# An antibody against a DUF4926 domain

How does an antibody grip a surface that is oily in the middle and polar at the edges? This site offered strands rich in valine and leucine, interrupted by charges and bordered by loops with exposed backbone. It belonged to a DUF4926 domain-containing protein from Pseudomonadota.

The target sequence: MKPKINDVVRLICDMLGESLQAGALGVVVEEHSYPEEAYEIEFSSENGKTIAQLALLPNQFVLIAV

The starting antibody Fv: VH: QVQLQESGPGLVKPSETLSLTCTVSGGSINSGENDWGWIRQPPGKGLEWIGSIYYGGLTFYNPSLKSRVTISVDTSKNQFSLKMNSMTAADTAVYYCARTEIGVDFDSKPQILTIITYWGQGTLVTVSS VL: QSALTQPPSVSGAPGQRVAISCTGSSANIGAGSFFHWYQQLPRTAPKLLIYGNNKRPSGVPDRFSGSQSGTSASLVITGLQPEDEADYFCQSYDFRLNSYVFGTGTKVTVL

Predicted starting complex, target first:
Amino acid sequence: MKPKINDVVRLICDMLGESLQAGALGVVVEEHSYPEEAYEIEFSSENGKTIAQLALLPNQFVLIAV
Amino acid sequence: QVQLQESGPGLVKPSETLSLTCTVSGGSINSGENDWGWIRQPPGKGLEWIGSIYYGGLTFYNPSLKSRVTISVDTSKNQFSLKMNSMTAADTAVYYCARTEIGVDFDSKPQILTIITYWGQGTLVTVSS
Amino acid sequence: QSALTQPPSVSGAPGQRVAISCTGSSANIGAGSFFHWYQQLPRTAPKLLIYGNNKRPSGVPDRFSGSQSGTSASLVITGLQPEDEADYFCQSYDFRLNSYVFGTGTKVTVL
Repeated sequence: MKPKINDVVRLICDMLGESLQAGALGVVVEEHSYPEEAYEIEFSSENGKTIAQLALLPNQFVLIAV
Repeated sequence: QVQLQESGPGLVKPSETLSLTCTVSGGSINSGENDWGWIRQPPGKGLEWIGSIYYGGLTFYNPSLKSRVTISVDTSKNQFSLKMNSMTAADTAVYYCARTEIGVDFDSKPQILTIITYWGQGTLVTVSS
Repeated sequence: QSALTQPPSVSGAPGQRVAISCTGSSANIGAGSFFHWYQQLPRTAPKLLIYGNNKRPSGVPDRFSGSQSGTSASLVITGLQPEDEADYFCQSYDFRLNSYVFGTGTKVTVL
């Protein structure tokens, strides 16, 4: 199933440059198709502040909630 | 209706390894939509999350327990398991398996909810000589 | 990971109102967080009582309500009944550490 804006995703790999670990939960905020399929994911802290927002390839995360 | 049932020995000797299995019925463990977790409660005390598994095999753990905990899944049996090394008397507790529903609230911006929706009955594990 | 702080116990007579607080100890869990509540009747597993701060699952009486303000969540029981005598736990999630965090638990005694 293809990710859409507002879907919940979870990292399957560490993103050490962003201090994110595998298992981190994030929300799709943008979809990209060029130059390849990618998704802008926002990772927020418990108080709603953005931890990181970055473009991820489909093989770097799994879809959790639709 | 999803149901969870813990199984395993109720008595473990100090320094030995605890092994518990959770059998899931009424639903598939193989979906990426839920976390499947272990939570413990020492007698008369509070709840402590141990760790969880997602996406049929990926794991994350309570940092304070991570060094001695392994959680695994057997999708063909619809089961997930807990292994905890180096047990001591402080590890005496009721051990629960559980399923988490992950949802989104859209009040102002999308925010993630992690709700433990189903709990097993619990199994008492006593660590004693 | 610090547990969320709850009072150890509260009590009330039948028909009265009791409130249970649940407070984050740091910026880890606080304003903007969602809190969930579980009821644990004697010698039973916990059961979901309130989720998303203030929502009731099907089958939970409307005398149970929840709210969140600032860094704290609150569970309120109105019209207290003898069967409400139980332990109550709040729970939230630390998104930096990928960790479920429970409250210390509150025993409700019906007088």

Nothing here was measured: the structures were computed, and every verdict on binding was inferred from them. Numbering runs sequentially along each chain, without an antibody numbering scheme.

At the outset, heavy-chain CDR-H3 lay across target V8, L25, V27 and I64. Heavy-chain D35 and K109 formed salt bridges with target R10 and E42, while the light chain met the loop around target E46. A script chose the mutations, and each candidate faced the incumbent, the best design so far.

## CDR-H3 and the rim

The first candidate combined heavy-chain G103K and T114R, and on this prediction they would make binding weaker. Position 103 made no steady contact either way. R114 packed on target L25, which threonine had only grazed, and gained a backbone hydrogen bond with target E46. However, heavy-chain contacts with target V8, R10 and V62 disappeared, suggesting that the gains disturbed the existing fit.

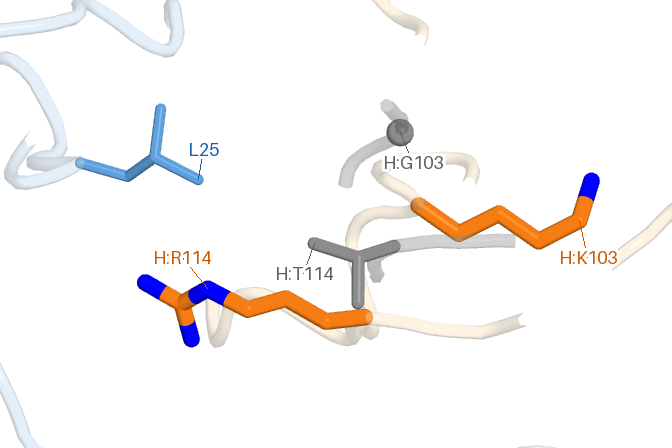
Heavy-chain T114R and G103K with target L25; close-ups show old side chains in gray, new ones in orange and target residues in blue. These views use one predicted model apiece and draw its polar contacts as dashes; the text follows the consensus of the predictions, so the two can differ.

Heavy-chain G32S with light-chain N98L was favorable for predicted binding. Where glycine had brushed target I64, serine hydrogen-bonded to the backbone of A65. Leucine gave up asparagine's hydrogen bond to the target A22 backbone and packed against Q21, G23 and A24, a shallow stretch plausibly suited to a nonpolar partner. Either mutation could have been responsible, and both entered the incumbent.

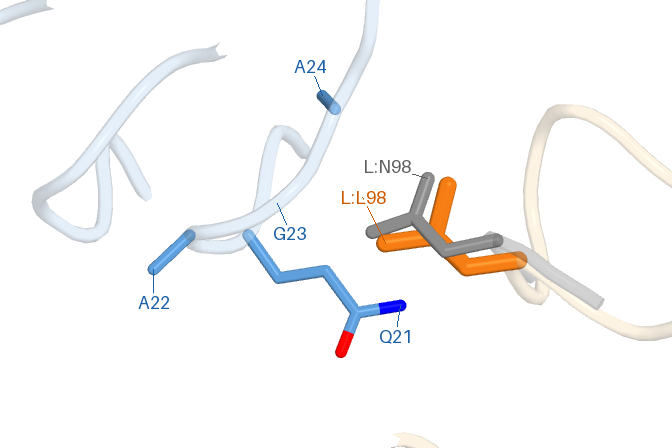
Light-chain N98L beside target Q21, A22, G23 and A24.

With heavy-chain D35F and light-chain I29L, the candidate was a far weaker binder in the model. It could not be placed on the target with confidence, so its contacts were unknown. I29 had hardly touched target E46, whereas D35 had paired with target R10. Losing that charge partner was the likelier cause, though it was never tested alone.

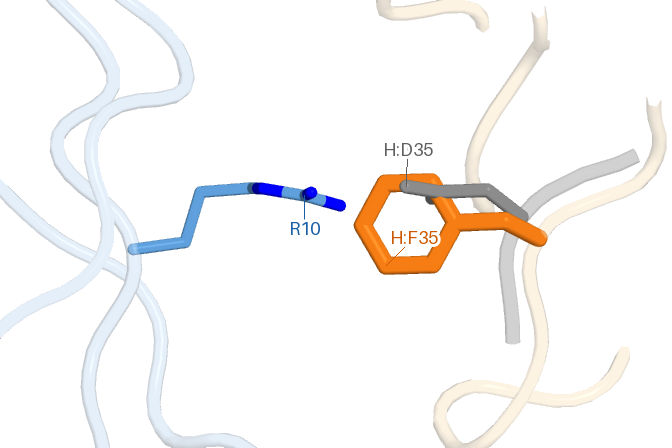
Heavy-chain D35F near target R10, with the variant laid onto the earlier design's pose.

Light-chain G32T and F95E together were predicted to weaken binding. Threonine turned a glancing contact with target N47 into a hydrogen bond to its backbone. Glutamate replaced the ring's packing on target S45 with hydrogen bonds to S45 and N47, while light-chain R96 lost target Q21 and I51. Adding a negative charge near target E46 may have cost more than the new bonds repaid.

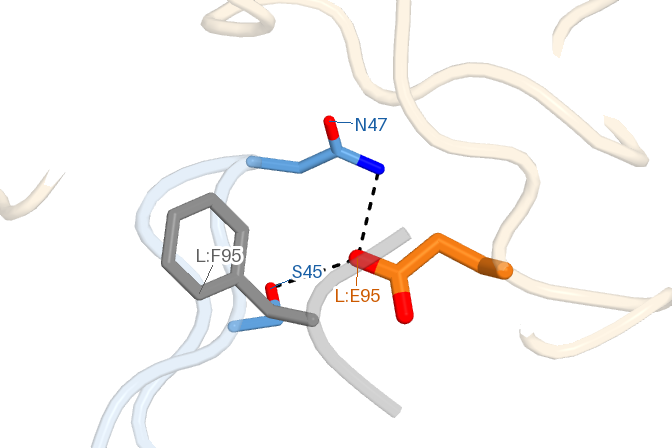
Light-chain F95E with target S45 and N47, the old binder laid onto the new pose.

## The target's tail and strand face

Heavy-chain S32T plus V104E was about neutral for computed binding, so the incumbent stayed. Threonine kept serine's bond to the target A65 backbone and added packing on V62. Glutamate packed on target V8 as valine had, presumably through its carbon stem, while heavy-chain F106 lost target N6.

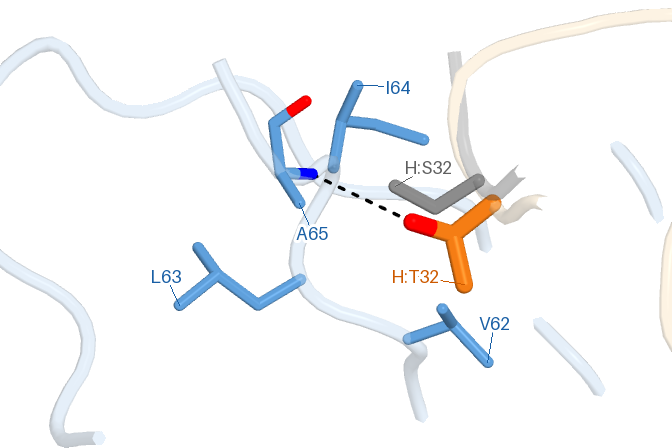
Heavy-chain S32T beside target V62, L63, I64 and A65.

Heavy-chain E33R alone gave a roughly equally effective binder in the prediction and was not kept. Glutamate had skimmed target I64, A65 and V66, and arginine packed on A65. These side chains carry no charge, which may explain the indifference to a charge reversal.

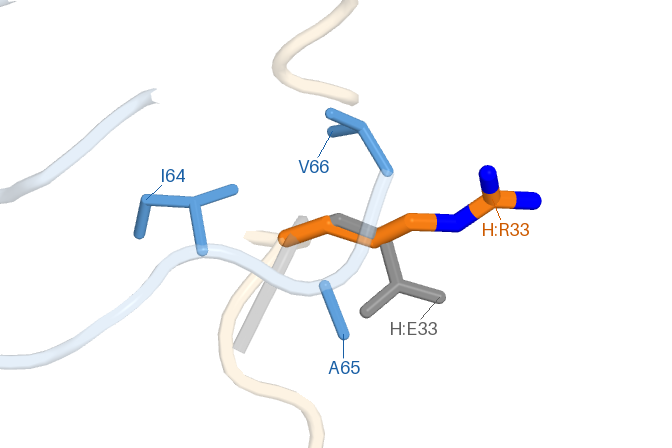
Heavy-chain E33R near target I64, A65 and V66.

Heavy-chain Y54L with light-chain G32T would, by this prediction, make binding weaker. Tyrosine had packed on target V62; leucine lay against R10, which heavy-chain F60 no longer contacted. Threonine again reached the target backbone, now at N47 and G48, while light-chain L98 lost target Q21. Once more, extra bonds to this loop did not make a better candidate.

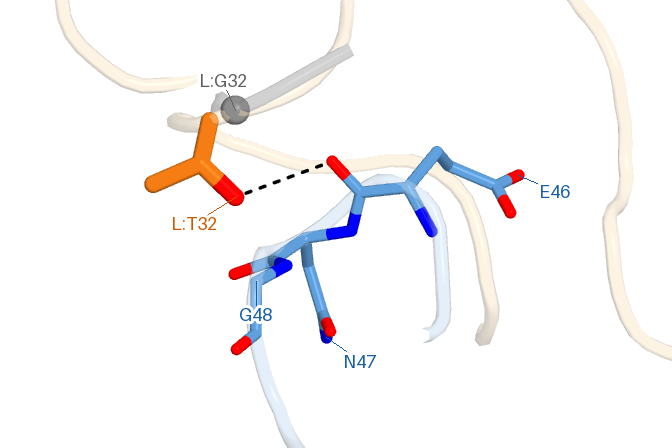
Light-chain G32T beside target E46, N47 and G48.

The heavy-chain pair F60D and I112F was unfavorable for modelled binding. Aspartate lost the ring's packing on target R10 and G23 and formed no salt bridge in exchange. F112 covered the same target residues as isoleucine, V8, L25, G26 and V27, but heavy-chain S32 lost its bond to target A65. Either the missing ring or the added bulk could have been responsible.

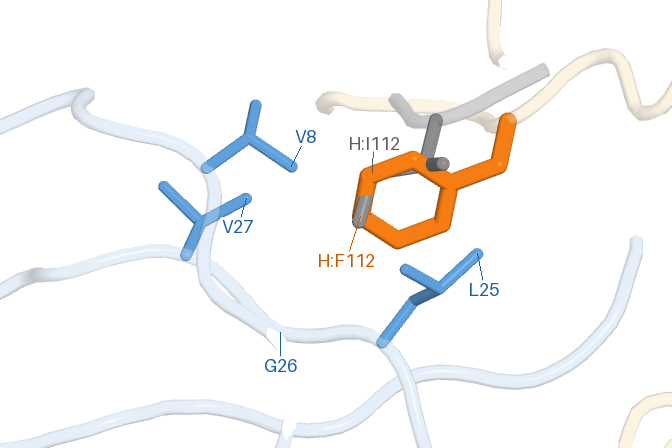
Heavy-chain I112F over target V8, L25, G26 and V27.

Carrying heavy-chain E33R and light-chain F95Y, the next candidate was a weaker predicted binder. Arginine packed on target A65 as before. Tyrosine kept phenylalanine's contact with target S45 and reached I51, which light-chain R96 then lost. Since E33R alone had been neutral, suspicion fell on tyrosine, whose hydroxyl perhaps crowded its neighbor.

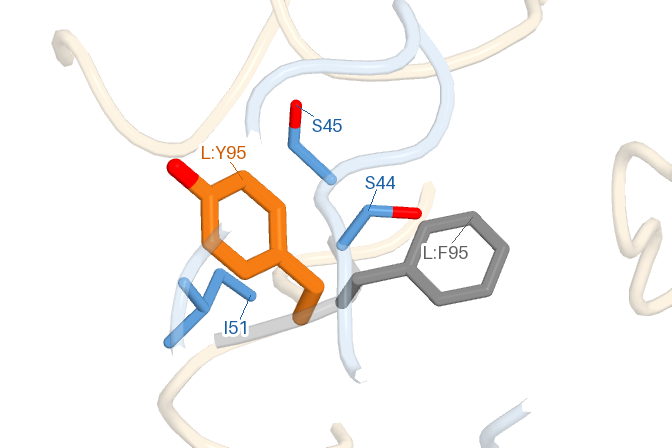
Light-chain F95Y near target S44, S45 and I51.

## Along CDR-H3

On this prediction, heavy-chain F106R would make binding stronger. Phenylalanine had rested on target N6, whereas arginine hydrogen-bonded to the backbones of both N6 and V66. Heavy-chain V104 also gained packing on target V66. A long hydrogen-bond donor apparently suited this exposed backbone better than a ring did. This single mutation joined the incumbent.

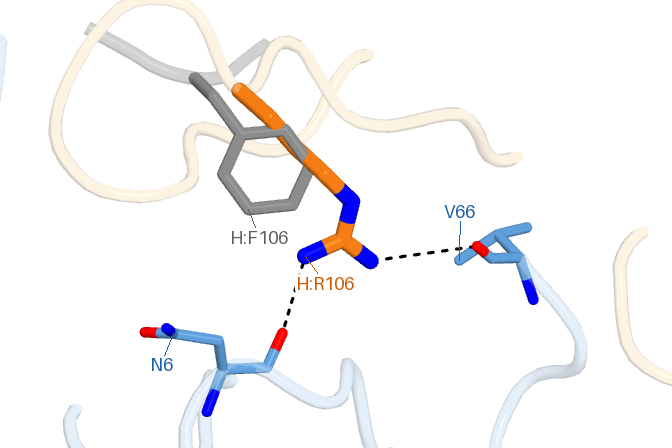
Heavy-chain F106R with target N6 and V66.

Heavy-chain I102L with light-chain G32S was unfavorable for expected binding. Leucine packed on target L25 and I64 just as isoleucine had, and serine merely grazed E46 where glycine had grazed N47. The mutated residues' own contacts explained little, although heavy-chain R106 lost its bond to target V66.

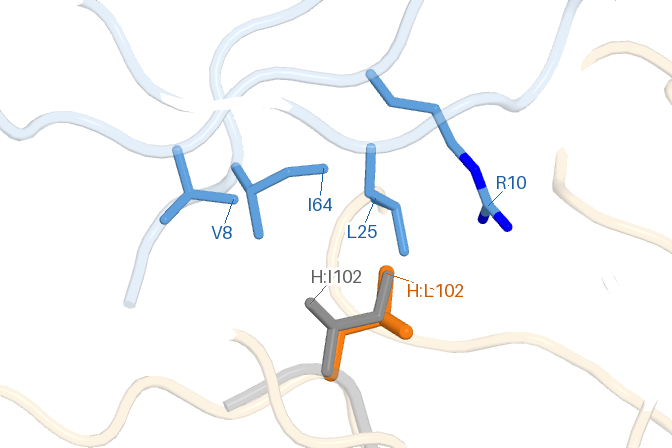
Heavy-chain I102L among target V8, R10, L25 and I64.

Heavy-chain K109V and light-chain F95L made a weaker binder in the model. Valine lost lysine's salt bridge with target E42 and found no steady replacement. Leucine kept the packing on target S45 and added E46, but light-chain R96 lost its backbone bond with target Q21. The missing salt bridge was a plausible cause, though not an isolated one.

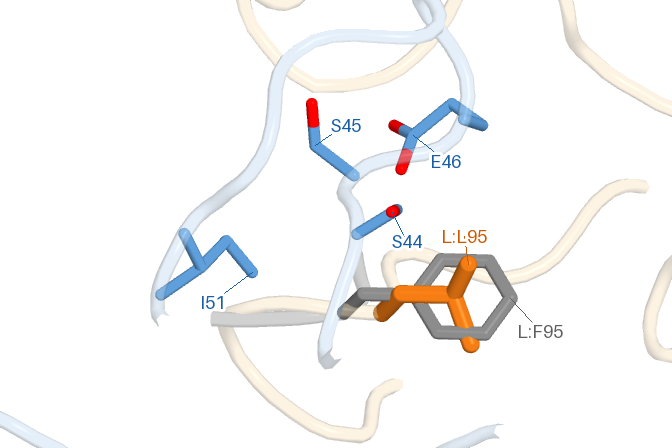
Light-chain F95L near target S44, S45, E46 and I51.

## The E46 loop and the target's tail

Together, heavy-chain Q111R and T114V were predicted to strengthen binding, and both entered the incumbent. Glutamine had made no steady contact, and arginine only brushed target E46. Valine, like threonine, hardly touched target L25. Elsewhere, heavy-chain S32 gained packing on target I64 and light-chain F95 on L25, while heavy-chain Y54 lost R10 and V62. Charge attraction or better seating of the loop might have helped, but the contacts did not settle it.

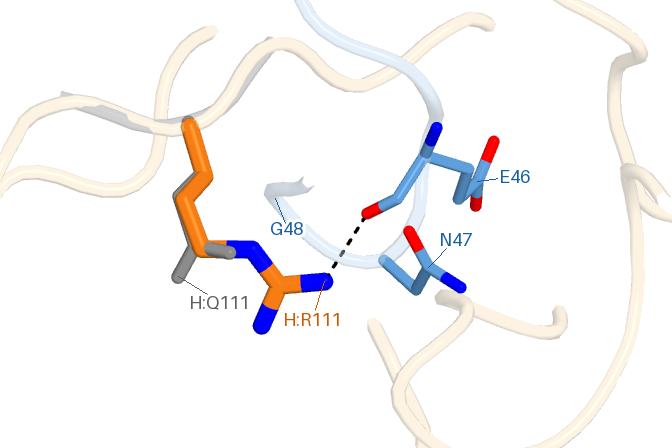
Heavy-chain Q111R near target E46, N47 and G48.

Heavy-chain E33R, tried on this incumbent, was again about neutral for predicted binding and was set aside. Arginine turned glutamate's glancing contacts into packing on target A65 and V66, but heavy-chain R106 lost its bond to V66, perhaps offsetting any gain.

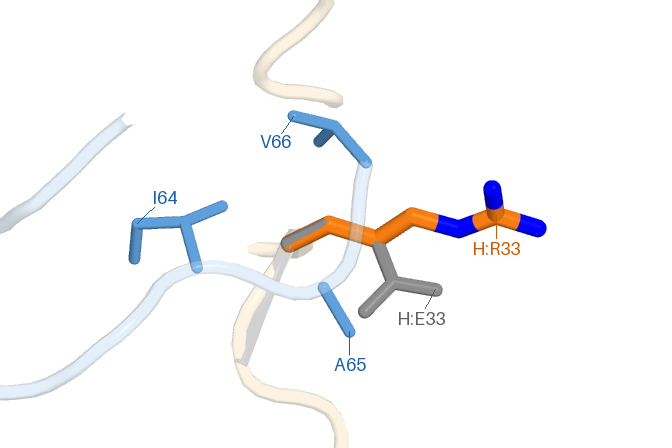
Heavy-chain E33R beside target I64, A65 and V66.

With heavy-chain E33R and light-chain G30E, the candidate bound about as well as the incumbent in the model and did not replace it. Arginine packed on target V66. Glutamate hydrogen-bonded to target S45 and N47, where glycine had made no steady contact. Such exposed bonds compete with water, which may be why they brought no clear benefit.

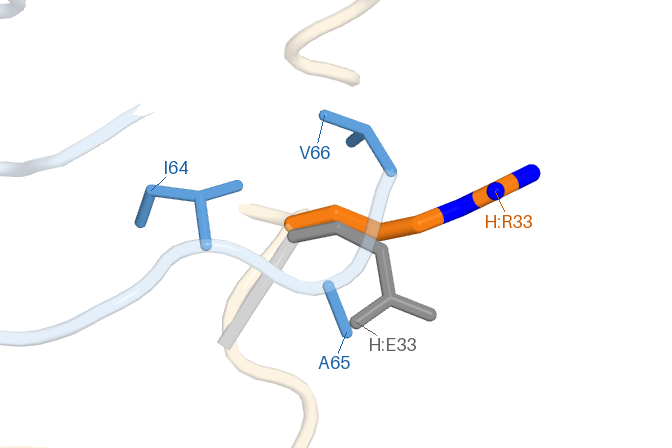
Heavy-chain E33R with target I64, A65 and V66.

## The whole interface

The best design carried heavy-chain G32S, F106R, Q111R and T114V, with light-chain N98L. Its interface was modelled with confidence, and its predicted binding was far better than the start's.

Its sequence: VH: QVQLQESGPGLVKPSETLSLTCTVSGGSINSSENDWGWIRQPPGKGLEWIGSIYYGGLTFYNPSLKSRVTISVDTSKNQFSLKMNSMTAADTAVYYCARTEIGVDRDSKPRILVIITYWGQGTLVTVSS VL: QSALTQPPSVSGAPGQRVAISCTGSSANIGAGSFFHWYQQLPRTAPKLLIYGNNKRPSGVPDRFSGSQSGTSASLVITGLQPEDEADYFCQSYDFRLLSYVFGTGTKVTVL

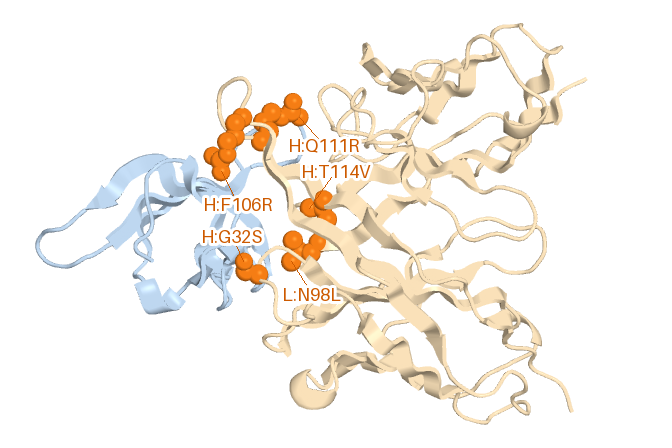
The final complex, with the target pale blue, the binder pale orange and side chains that differ from the start as orange spheres.

What did this target want? The predictions favored an aliphatic center, with heavy-chain I102, V104, P110 and I112 covering target V8, L25, V27 and I64. They favored keeping heavy-chain D35 opposite target R10 and K109 opposite E42, with phenylalanine at heavy-chain 60 and light-chain 95. At the edges, they favored backbone hydrogen bonds from a small hydroxyl at heavy-chain 32 and an arginine at 106, along with light-chain L98 against target Q21 to A24. Heavy-chain R111 and V114 were favored as a pair.

The predictions argued against candidates that removed a salt bridge, reshaped the central side chains at heavy-chain 102 or 112, or replaced light-chain G32 or F95, although all those mutations came in pairs. Nor did they reward simply adding hydrogen bonds to the target's S45 to G48 loop.